A binder for this site on a DDE superfamily endonuclease from Paenibacillus has to cover exposed aromatic and aliphatic side chains while accommodating the amides and charges among them. Strands and loops present tyrosines and a leucine beside asparagine and aspartate, and a helical stretch presents a valine with lysines nearby. All structures and binding effects described here came from prediction, and none was measured.

Target sequence: MLPAMSYVLRHSVTGEIAACLQKNNYDLDYYGIRQWDSEQEAQEQKAMFLEQIGHDDEHRWLVLHLDESRVKLGNVKLKNDPARRLIMHPEGTLEGRLP

Starting design, a 94-residue helical minibinder: GLAAEAIRLAEQLEQLLGVTYPDNRDISEEALRMIGRAASSAFEFVIMLFLFNPSLSLASAVRIVLRSASEEGRRELVEQLRRQVARARRRAAQ

Co-folded model of the target and the binder:
Amino acid sequence: MLPAMSYVLRHSVTGEIAACLQKNNYDLDYYGIRQWDSEQEAQEQKAMFLEQIGHDDEHRWLVLHLDESRVKLGNVKLKNDPARRLIMHPEGTLEGRLP
Amino acid sequence: GLAAEAIRLAEQLEQLLGVTYPDNRDISEEALRMIGRAASSAFEFVIMLFLFNPSLSLASAVRIVLRSASEEGRRELVEQLRRQVARARRRAAQ
Repeated sequence: MLPAMSYVLRHSVTGEIAACLQKNNYDLDYYGIRQWDSEQEAQEQKAMFLEQIGHDDEHRWLVLHLDESRVKLGNVKLKNDPARRLIMHPEGTLEGRLP
Repeated sequence: GLAAEAIRLAEQLEQLLGVTYPDNRDISEEALRMIGRAASSAFEFVIMLFLFNPSLSLASAVRIVLRSASEEGRRELVEQLRRQVARARRRAAQ
């Protein structure tokens, strides 16, 4: 059985992983990595999503396949803080940083 | 006390929103410590638990957080849950 995997967006220059304000089933706000269930869905929705969160460089944001454990770690490093950015370095390490 | 009040409010919010899950507390002790260190408040701890396990019930997440919450954390949690119940009631009345 393959592990659970999500598709996310990574900026080709900065390494930023796209995150946004979202709501859970209890209508509670949270800030977390934007995830899609398939590459096709991510590619189809990428332009509209990036425009909605204020990025005008769609071509630099590439779909990346991450396993569930990596997404969970990234969300912890974001600390539910909309001011934070998540960087995935070329070697794969995840860093939550304030701008 | 404050712990029982927090659980009662969580259950009220579940009922108001029509969201129920089986009791599921499948999250490792290591993950709990990592999330707890990252969270800035008891309520933030609840939110971050959902990021780790989206199928937790709100009452279960609150119970997890209460195991380590200080008195101040319990007050903050109750206050936040009261705000969310009040918000949910206002939306239902519209």

In the starting model, binder residues from helices 1, 3 and 4 and a loop gathered around target Tyr26. Binder helix 3 also lay against target Leu28 and Tyr30 and the stretch from Lys72 to Asn80, while helix 5 placed arginines near target Asp27. Each step made one swap in the best design so far and was compared with that design.

Step 1 changed Glu44 to Asn in binder helix 3, and the variant outperformed the start in silico by a large margin. The glutamate had rested against target Asn80 and hydrogen bonded to it, whereas the asparagine only grazed target Lys79 and Asn80. Elsewhere, binder Ala38 gained contact with Lys79. A shorter, neutral side chain may have let the surfaces settle together without the cost of partly burying a carboxylate. Asn44 was carried forward.

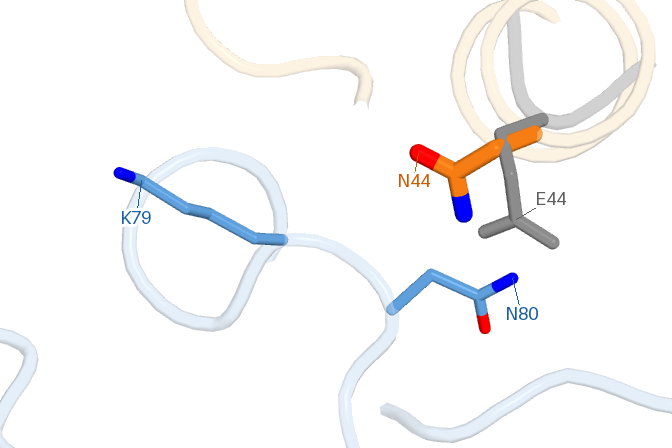
Glu44 to Asn beside target Lys79 and Asn80, with the old side chain in gray, the new one in orange and target residues in blue. Each close-up shows one of several predicted models, with close polar atoms joined by dashes; the discussion ignores those that don't recur across predictions.

Step 2, Phe43 to Tyr in helix 3, was predicted to stabilize the complex. The phenylalanine had packed against target Leu28, which the tyrosine touched only lightly. Reduced contact did not explain the gain, although a hydroxyl might suit a partly exposed ring position. Tyr43 joined Asn44 in the best design so far.

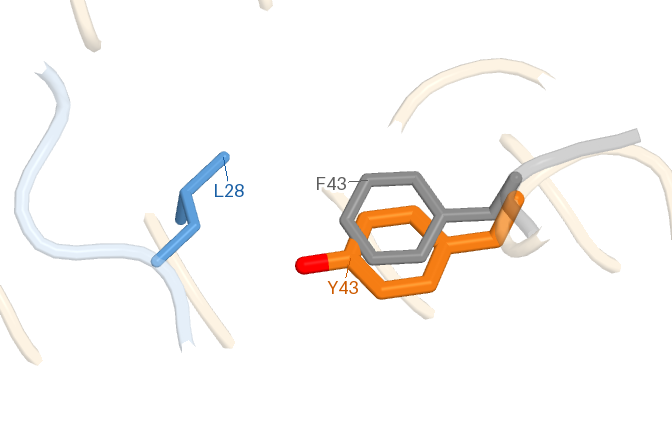
Phe43 to Tyr next to target Leu28.

In step 3, the helix 2 swap Ala38 to Ser underperformed badly in silico. The alanine had been in light contact with target Val76 and Lys79, and the serine variant could not be placed reliably on the target. A hydroxyl may have been costly in a close, nonpolar gap, but no dependable structure was available to support that idea. Ala38 stayed.

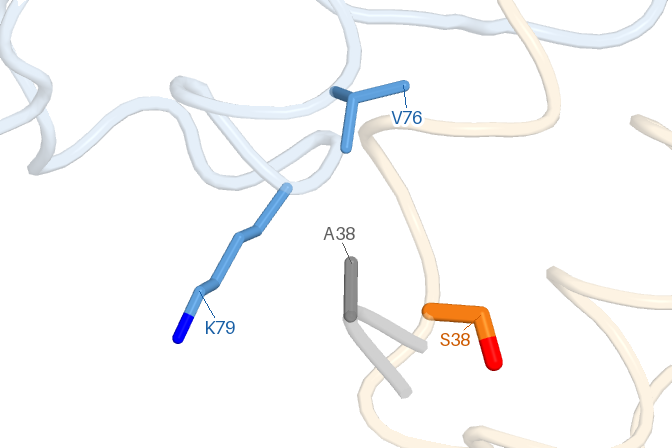
Ala38 to Ser near target Val76 and Lys79, with the variant laid onto the earlier design's pose.

Step 4 took Glu14 to Arg in helix 1 and was predicted to destabilize the complex severely. The glutamate had lain against target Tyr26, while the arginine variant gave no trustworthy binding arrangement. The swap both reversed the charge and lengthened the side chain, and either change could have disturbed the surroundings of the target ring. Glu14 was retained.

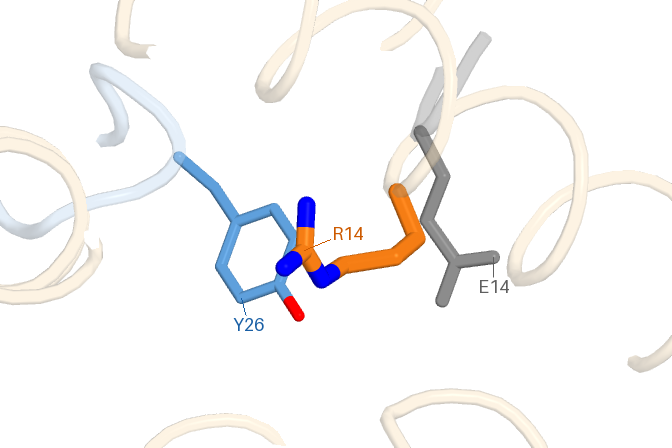
Glu14 to Arg beside target Tyr26, with the variant superimposed on the earlier design's pose.

Met48 to Glu, in helix 3, greatly underperformed in silico at step 5. The methionine had spanned target Val76, Lys79 and Asn80, but the glutamate kept only the packing against Lys79. The nearby lysine apparently could not compensate for putting a carboxylate where a flexible, nonpolar chain had covered the valine. The swap was dropped.

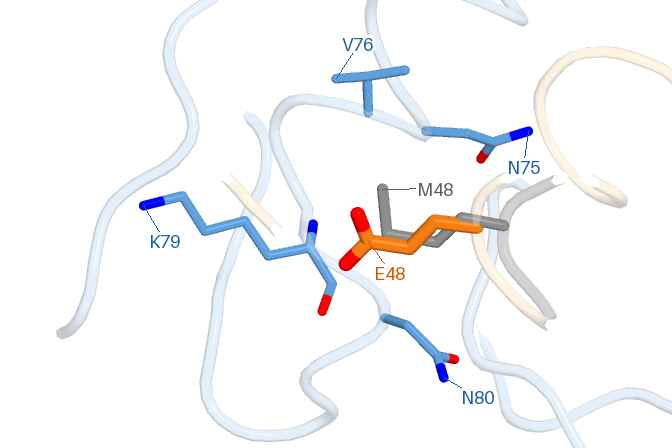
Met48 to Glu among target Asn75, Val76, Lys79 and Asn80.

Step 6 changed Leu51 to Gln in helix 3 and left predicted stability about the same. The leucine had contacted target Tyr30 and Asn75. The glutamine remained against Tyr30, gave up Asn75 and formed a hydrogen bond to the backbone of target Tyr31. The new polar interaction may have roughly balanced the lost packing, and Leu51 was kept.

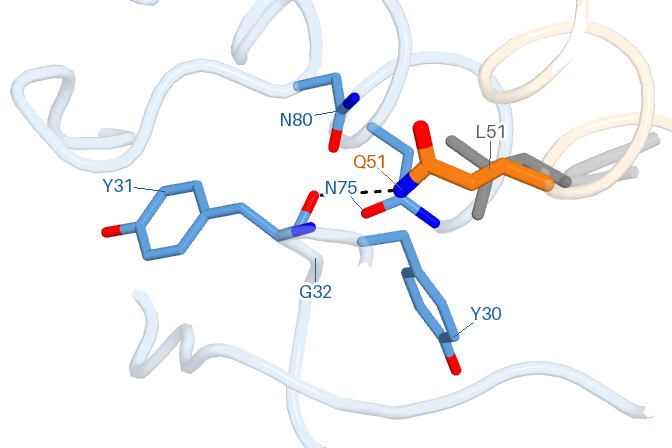
Leu51 to Gln with target Tyr30, Tyr31 and Asn75.

At step 7, Phe50 to Leu in helix 3 outperformed the best design so far in silico. Both side chains packed against target Tyr26, so the contacts alone did not account for the difference. The smaller leucine may have fitted more easily among the other binder residues around that ring while still providing a nonpolar surface. Leu50 was carried forward with Tyr43 and Asn44.

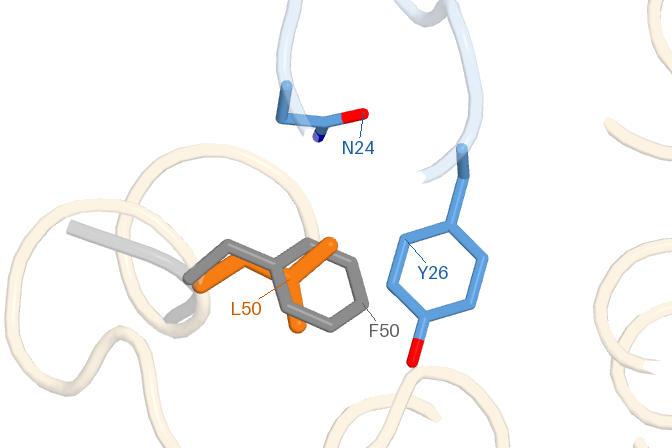
Phe50 to Leu near target Asn24 and Tyr26.

Step 8, Arg91 to His in helix 5, made little difference in silico. The arginine had formed a salt bridge with target Asp27, which the shorter, mostly neutral histidine scarcely reached. The ion pair therefore seemed to contribute little, as often happens when water competes for both charges. Arg91 remained.

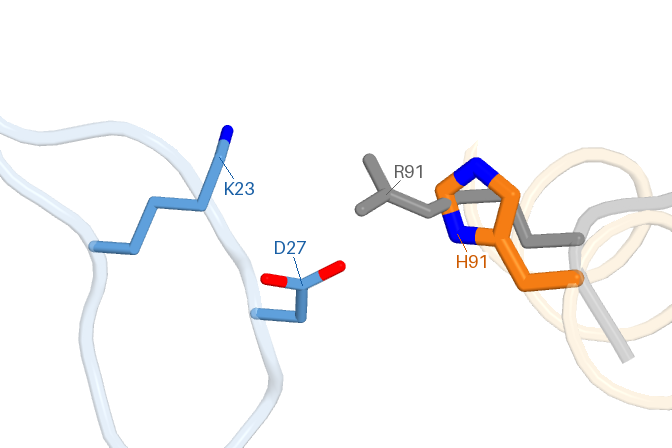
Arg91 to His alongside target Lys23 and Asp27.

In step 9, Met48 to Trp in helix 3 was predicted to destabilize the complex strongly. Where methionine had fitted against target Val76, Lys79 and Asn80, tryptophan left the binder without a reliable placement. Together with the glutamate result, this suggested that the position needed a side chain both nonpolar and pliable, and that a broad, rigid indole could not fit. Met48 stayed.

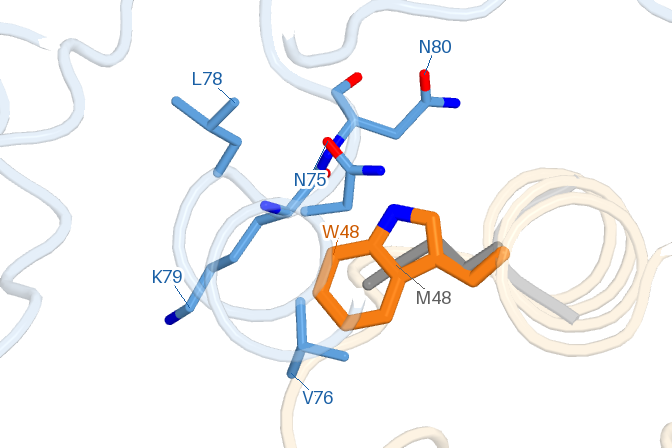
Met48 to Trp with target Val76, Lys79, Asn80 and their neighbors.

Step 10 swapped Asn44 to Val in helix 3, and the two designs performed about equally in silico. Like the asparagine, the valine only brushed target Lys79 and Asn80. Because a nonpolar side chain served as well as the amide, the gain in step 1 probably came from removing the glutamate's length or charge. Asn44 was retained.

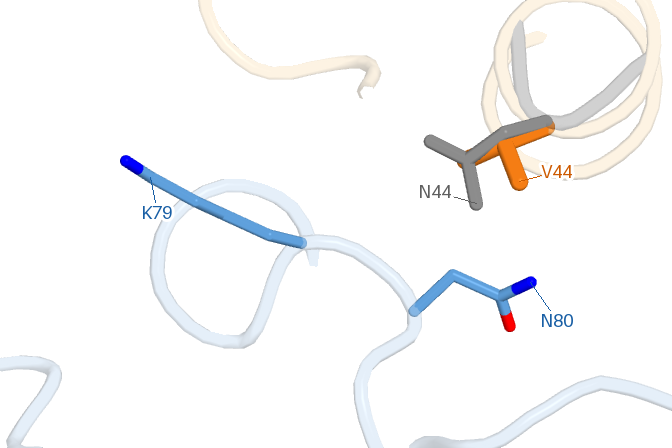
Asn44 to Val beside target Lys79 and Asn80.

With Leu51 to Phe in helix 3, step 11 underperformed by a wide margin in silico. The phenylalanine contacted target Tyr30 and Asn75 just as the leucine had, so no lost partner explained the drop. Since glutamine had been tolerated here, size and shape seemed to matter more than polarity, and the ring may have crowded the space between the target's strand and helix. Leu51 stayed in place.

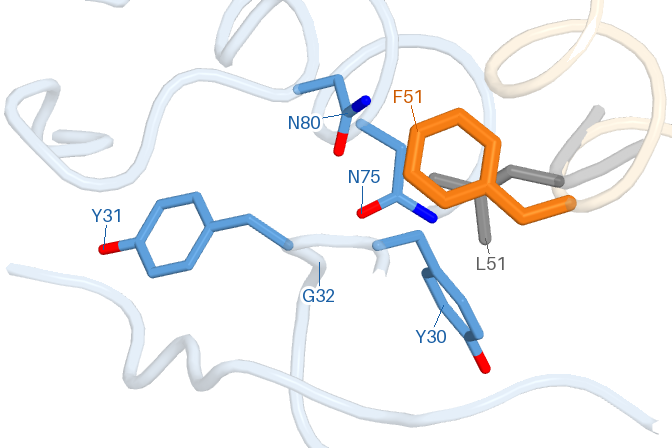
Leu51 to Phe near target Tyr30 and Asn75.

Step 12 changed Ile35 to Trp in helix 2, a swap predicted to destabilize the complex greatly. The isoleucine had only skimmed target Val76. The tryptophan packed against that valine, but binder Met48 lost its own contact with it. The indole may have displaced a better-fitting neighbor, so that added contact at one position cost the interface as a whole. Ile35 was kept.

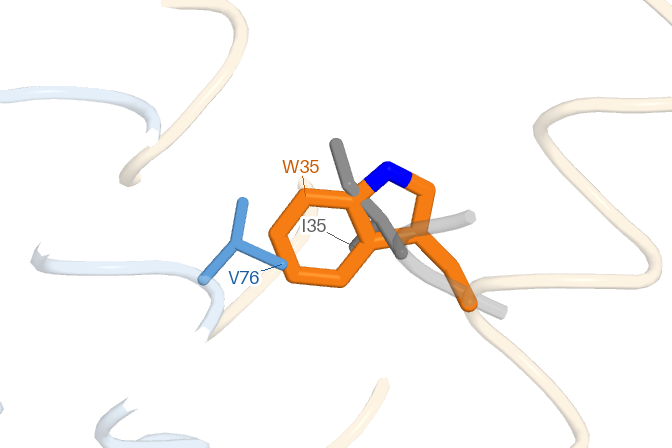
Ile35 to Trp next to target Val76.

Tyr21 to Arg, in the loop after binder helix 1, left predicted stability essentially unchanged at step 13. Although the tyrosine had hydrogen bonded to target Asn25 in the starting model, in the best design so far it merely grazed target Tyr26. The arginine made similarly faint contact with Asn25. Neither appeared to support much of the interface, and Tyr21 remained.

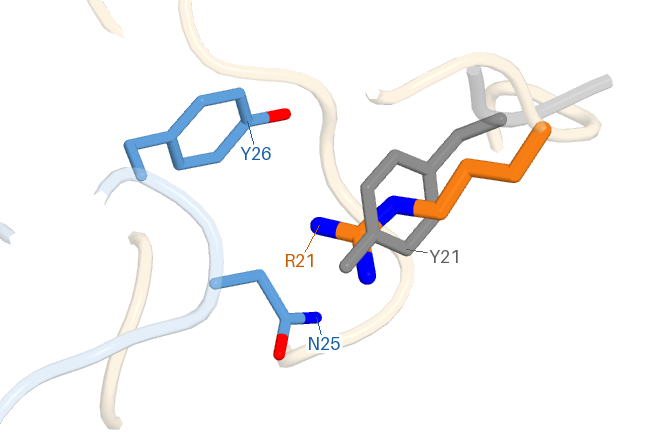
Tyr21 to Arg beside target Asn25 and Tyr26.

In step 14, Leu58 to Arg in helix 4 underperformed severely in silico. The leucine had engaged target Tyr26 through both side-chain packing and a backbone hydrogen bond, and no dependable complex emerged with arginine. Arginine could in principle make the same backbone bond, so the likelier cause was a long, charged side chain in the largely nonpolar space around the ring. The swap was set aside.

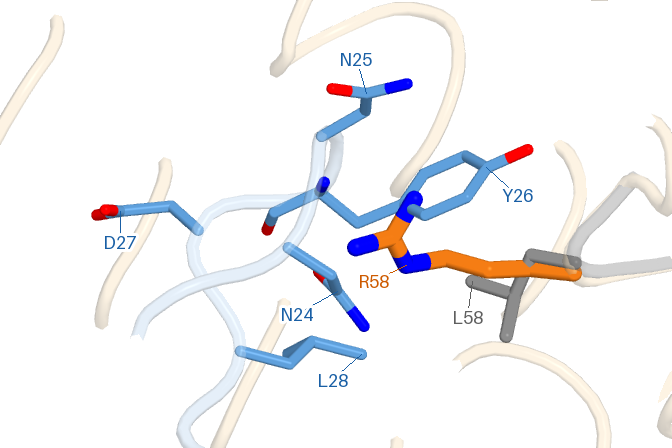
Leu58 to Arg near target Asn25, Tyr26 and Asp27, with the variant overlaid on the earlier design's pose.

Step 15, Leu17 to Trp in helix 1, came out about level with the best design so far in silico. The leucine had rested on target Tyr26. The tryptophan kept that contact, added a hydrogen bond to the Tyr26 backbone and reached target Asp27. The extra interactions brought no clear benefit, perhaps because accommodating the larger ring carried a similar cost. Leu17 was retained.

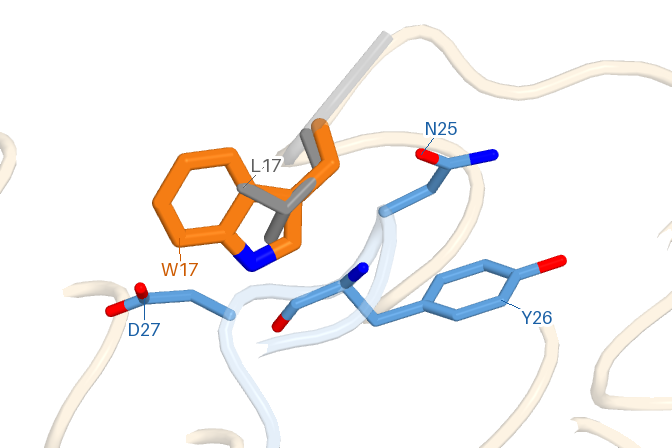
Leu17 to Trp with target Asn25, Tyr26 and Asp27.

At step 16, the loop swap Arg25 to Ala was predicted neither to stabilize nor to destabilize the complex appreciably. The binder's arginine had formed a salt bridge with target Glu68 while lying near the positive charge of target Lys72. The alanine made no consistent contact with the target. Removing an attraction and a repulsion together may have produced little net change, and Arg25 stayed.

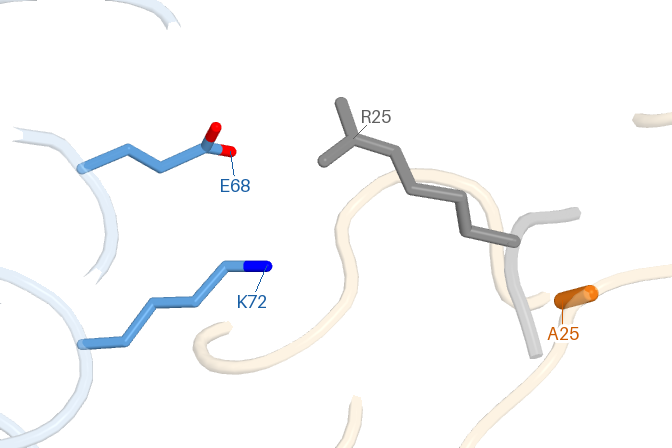
Arg25 to Ala near target Glu68 and Lys72.

Step 17 took Leu13 to Phe in helix 1 and roughly matched the best design so far in silico. The leucine had contacted target Leu28, and the phenylalanine reached both Leu28 and target Tyr26. Binder Val19, however, lost its packing against Tyr26. One contact with the ring seemed simply to have replaced another, and Leu13 was kept.

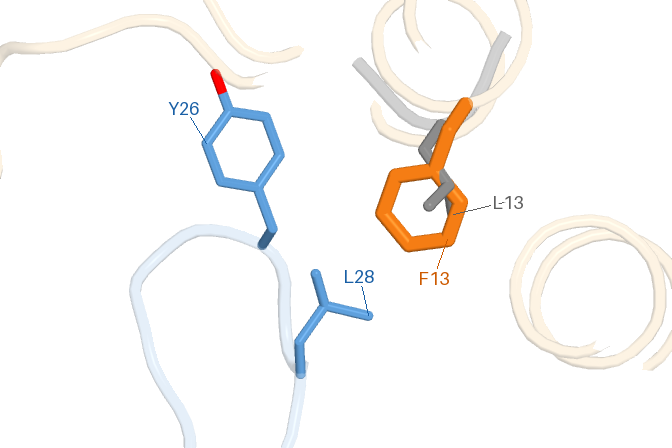
Leu13 to Phe beside target Tyr26 and Leu28.

In step 18, Gln84 to Met in helix 5 was predicted to destabilize the complex. Both side chains lay against target Leu28, leaving the loss unexplained by contacts. The amide may have been better suited to a partly solvated position, even with a nonpolar partner. Gln84 remained.

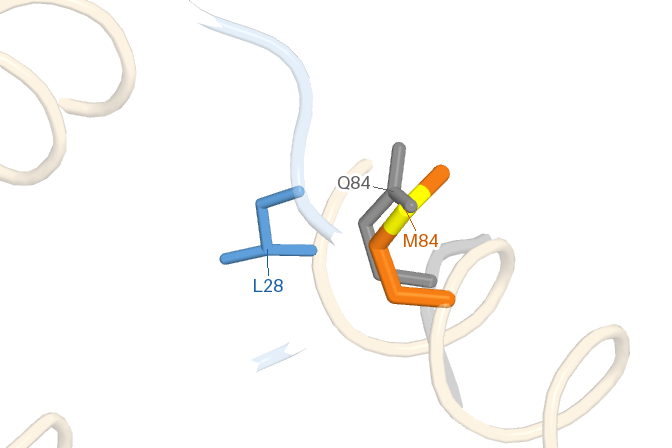
Gln84 to Met next to target Leu28.

The best design overall was the variant from step 7, which combined Phe43 to Tyr, Glu44 to Asn and Phe50 to Leu, all in helix 3. It far outperformed the start in silico, and its interface was predicted with confidence.

Final sequence: GLAAEAIRLAEQLEQLLGVTYPDNRDISEEALRMIGRAASSAYNFVIMLLLFNPSLSLASAVRIVLRSASEEGRRELVEQLRRQVARARRRAAQ

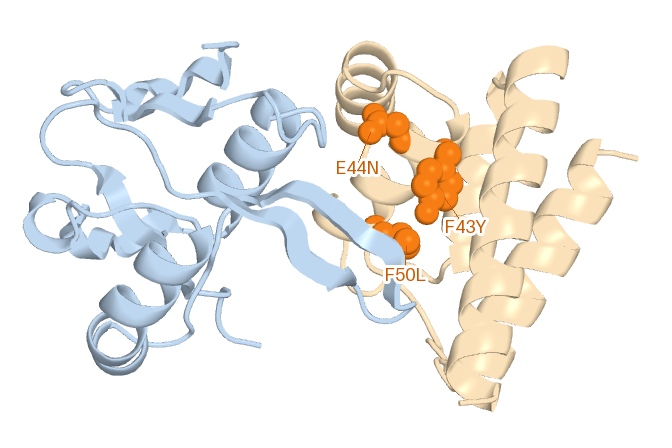
The whole final complex, with the target in pale blue, the binder in pale orange and the side chains that differ from the start as orange spheres.

Taken together, the predictions favored a binder that fitted closely around two parts of this target. Target Tyr26 was surrounded by binder Glu14, Leu17, Val19, Leu50 and Leu58, with leucine preferred over phenylalanine at position 50. Target Val76 and its neighbors were covered by binder Met34, Ala38, Met48 and Phe52, with a small alanine favored at 38 and a flexible, nonpolar chain at 48. Between these patches, binder Ile47 and Leu51 lay against target Tyr30, and position 51 accepted a medium-sized side chain of either polarity. The roles of binder Val19, Met34, Ile47 and Phe52 rested on modelled contacts alone, since none was varied.

At the lightly contacting positions, the predictions favored tyrosine at binder position 43 and a short, neutral residue at 44, while positions 13, 17, 21, 25 and 91 each tolerated the alternative tried. The choices to avoid in the binder were arginine at 14 or 58, glutamate at 44 or 48, serine at 38, methionine at 84, and a bulky aromatic at 35, 48 or 51. Across the series, predicted stability appeared to depend more on uncrowded packing around the target's tyrosines and valine than on additional hydrogen bonds or salt bridges.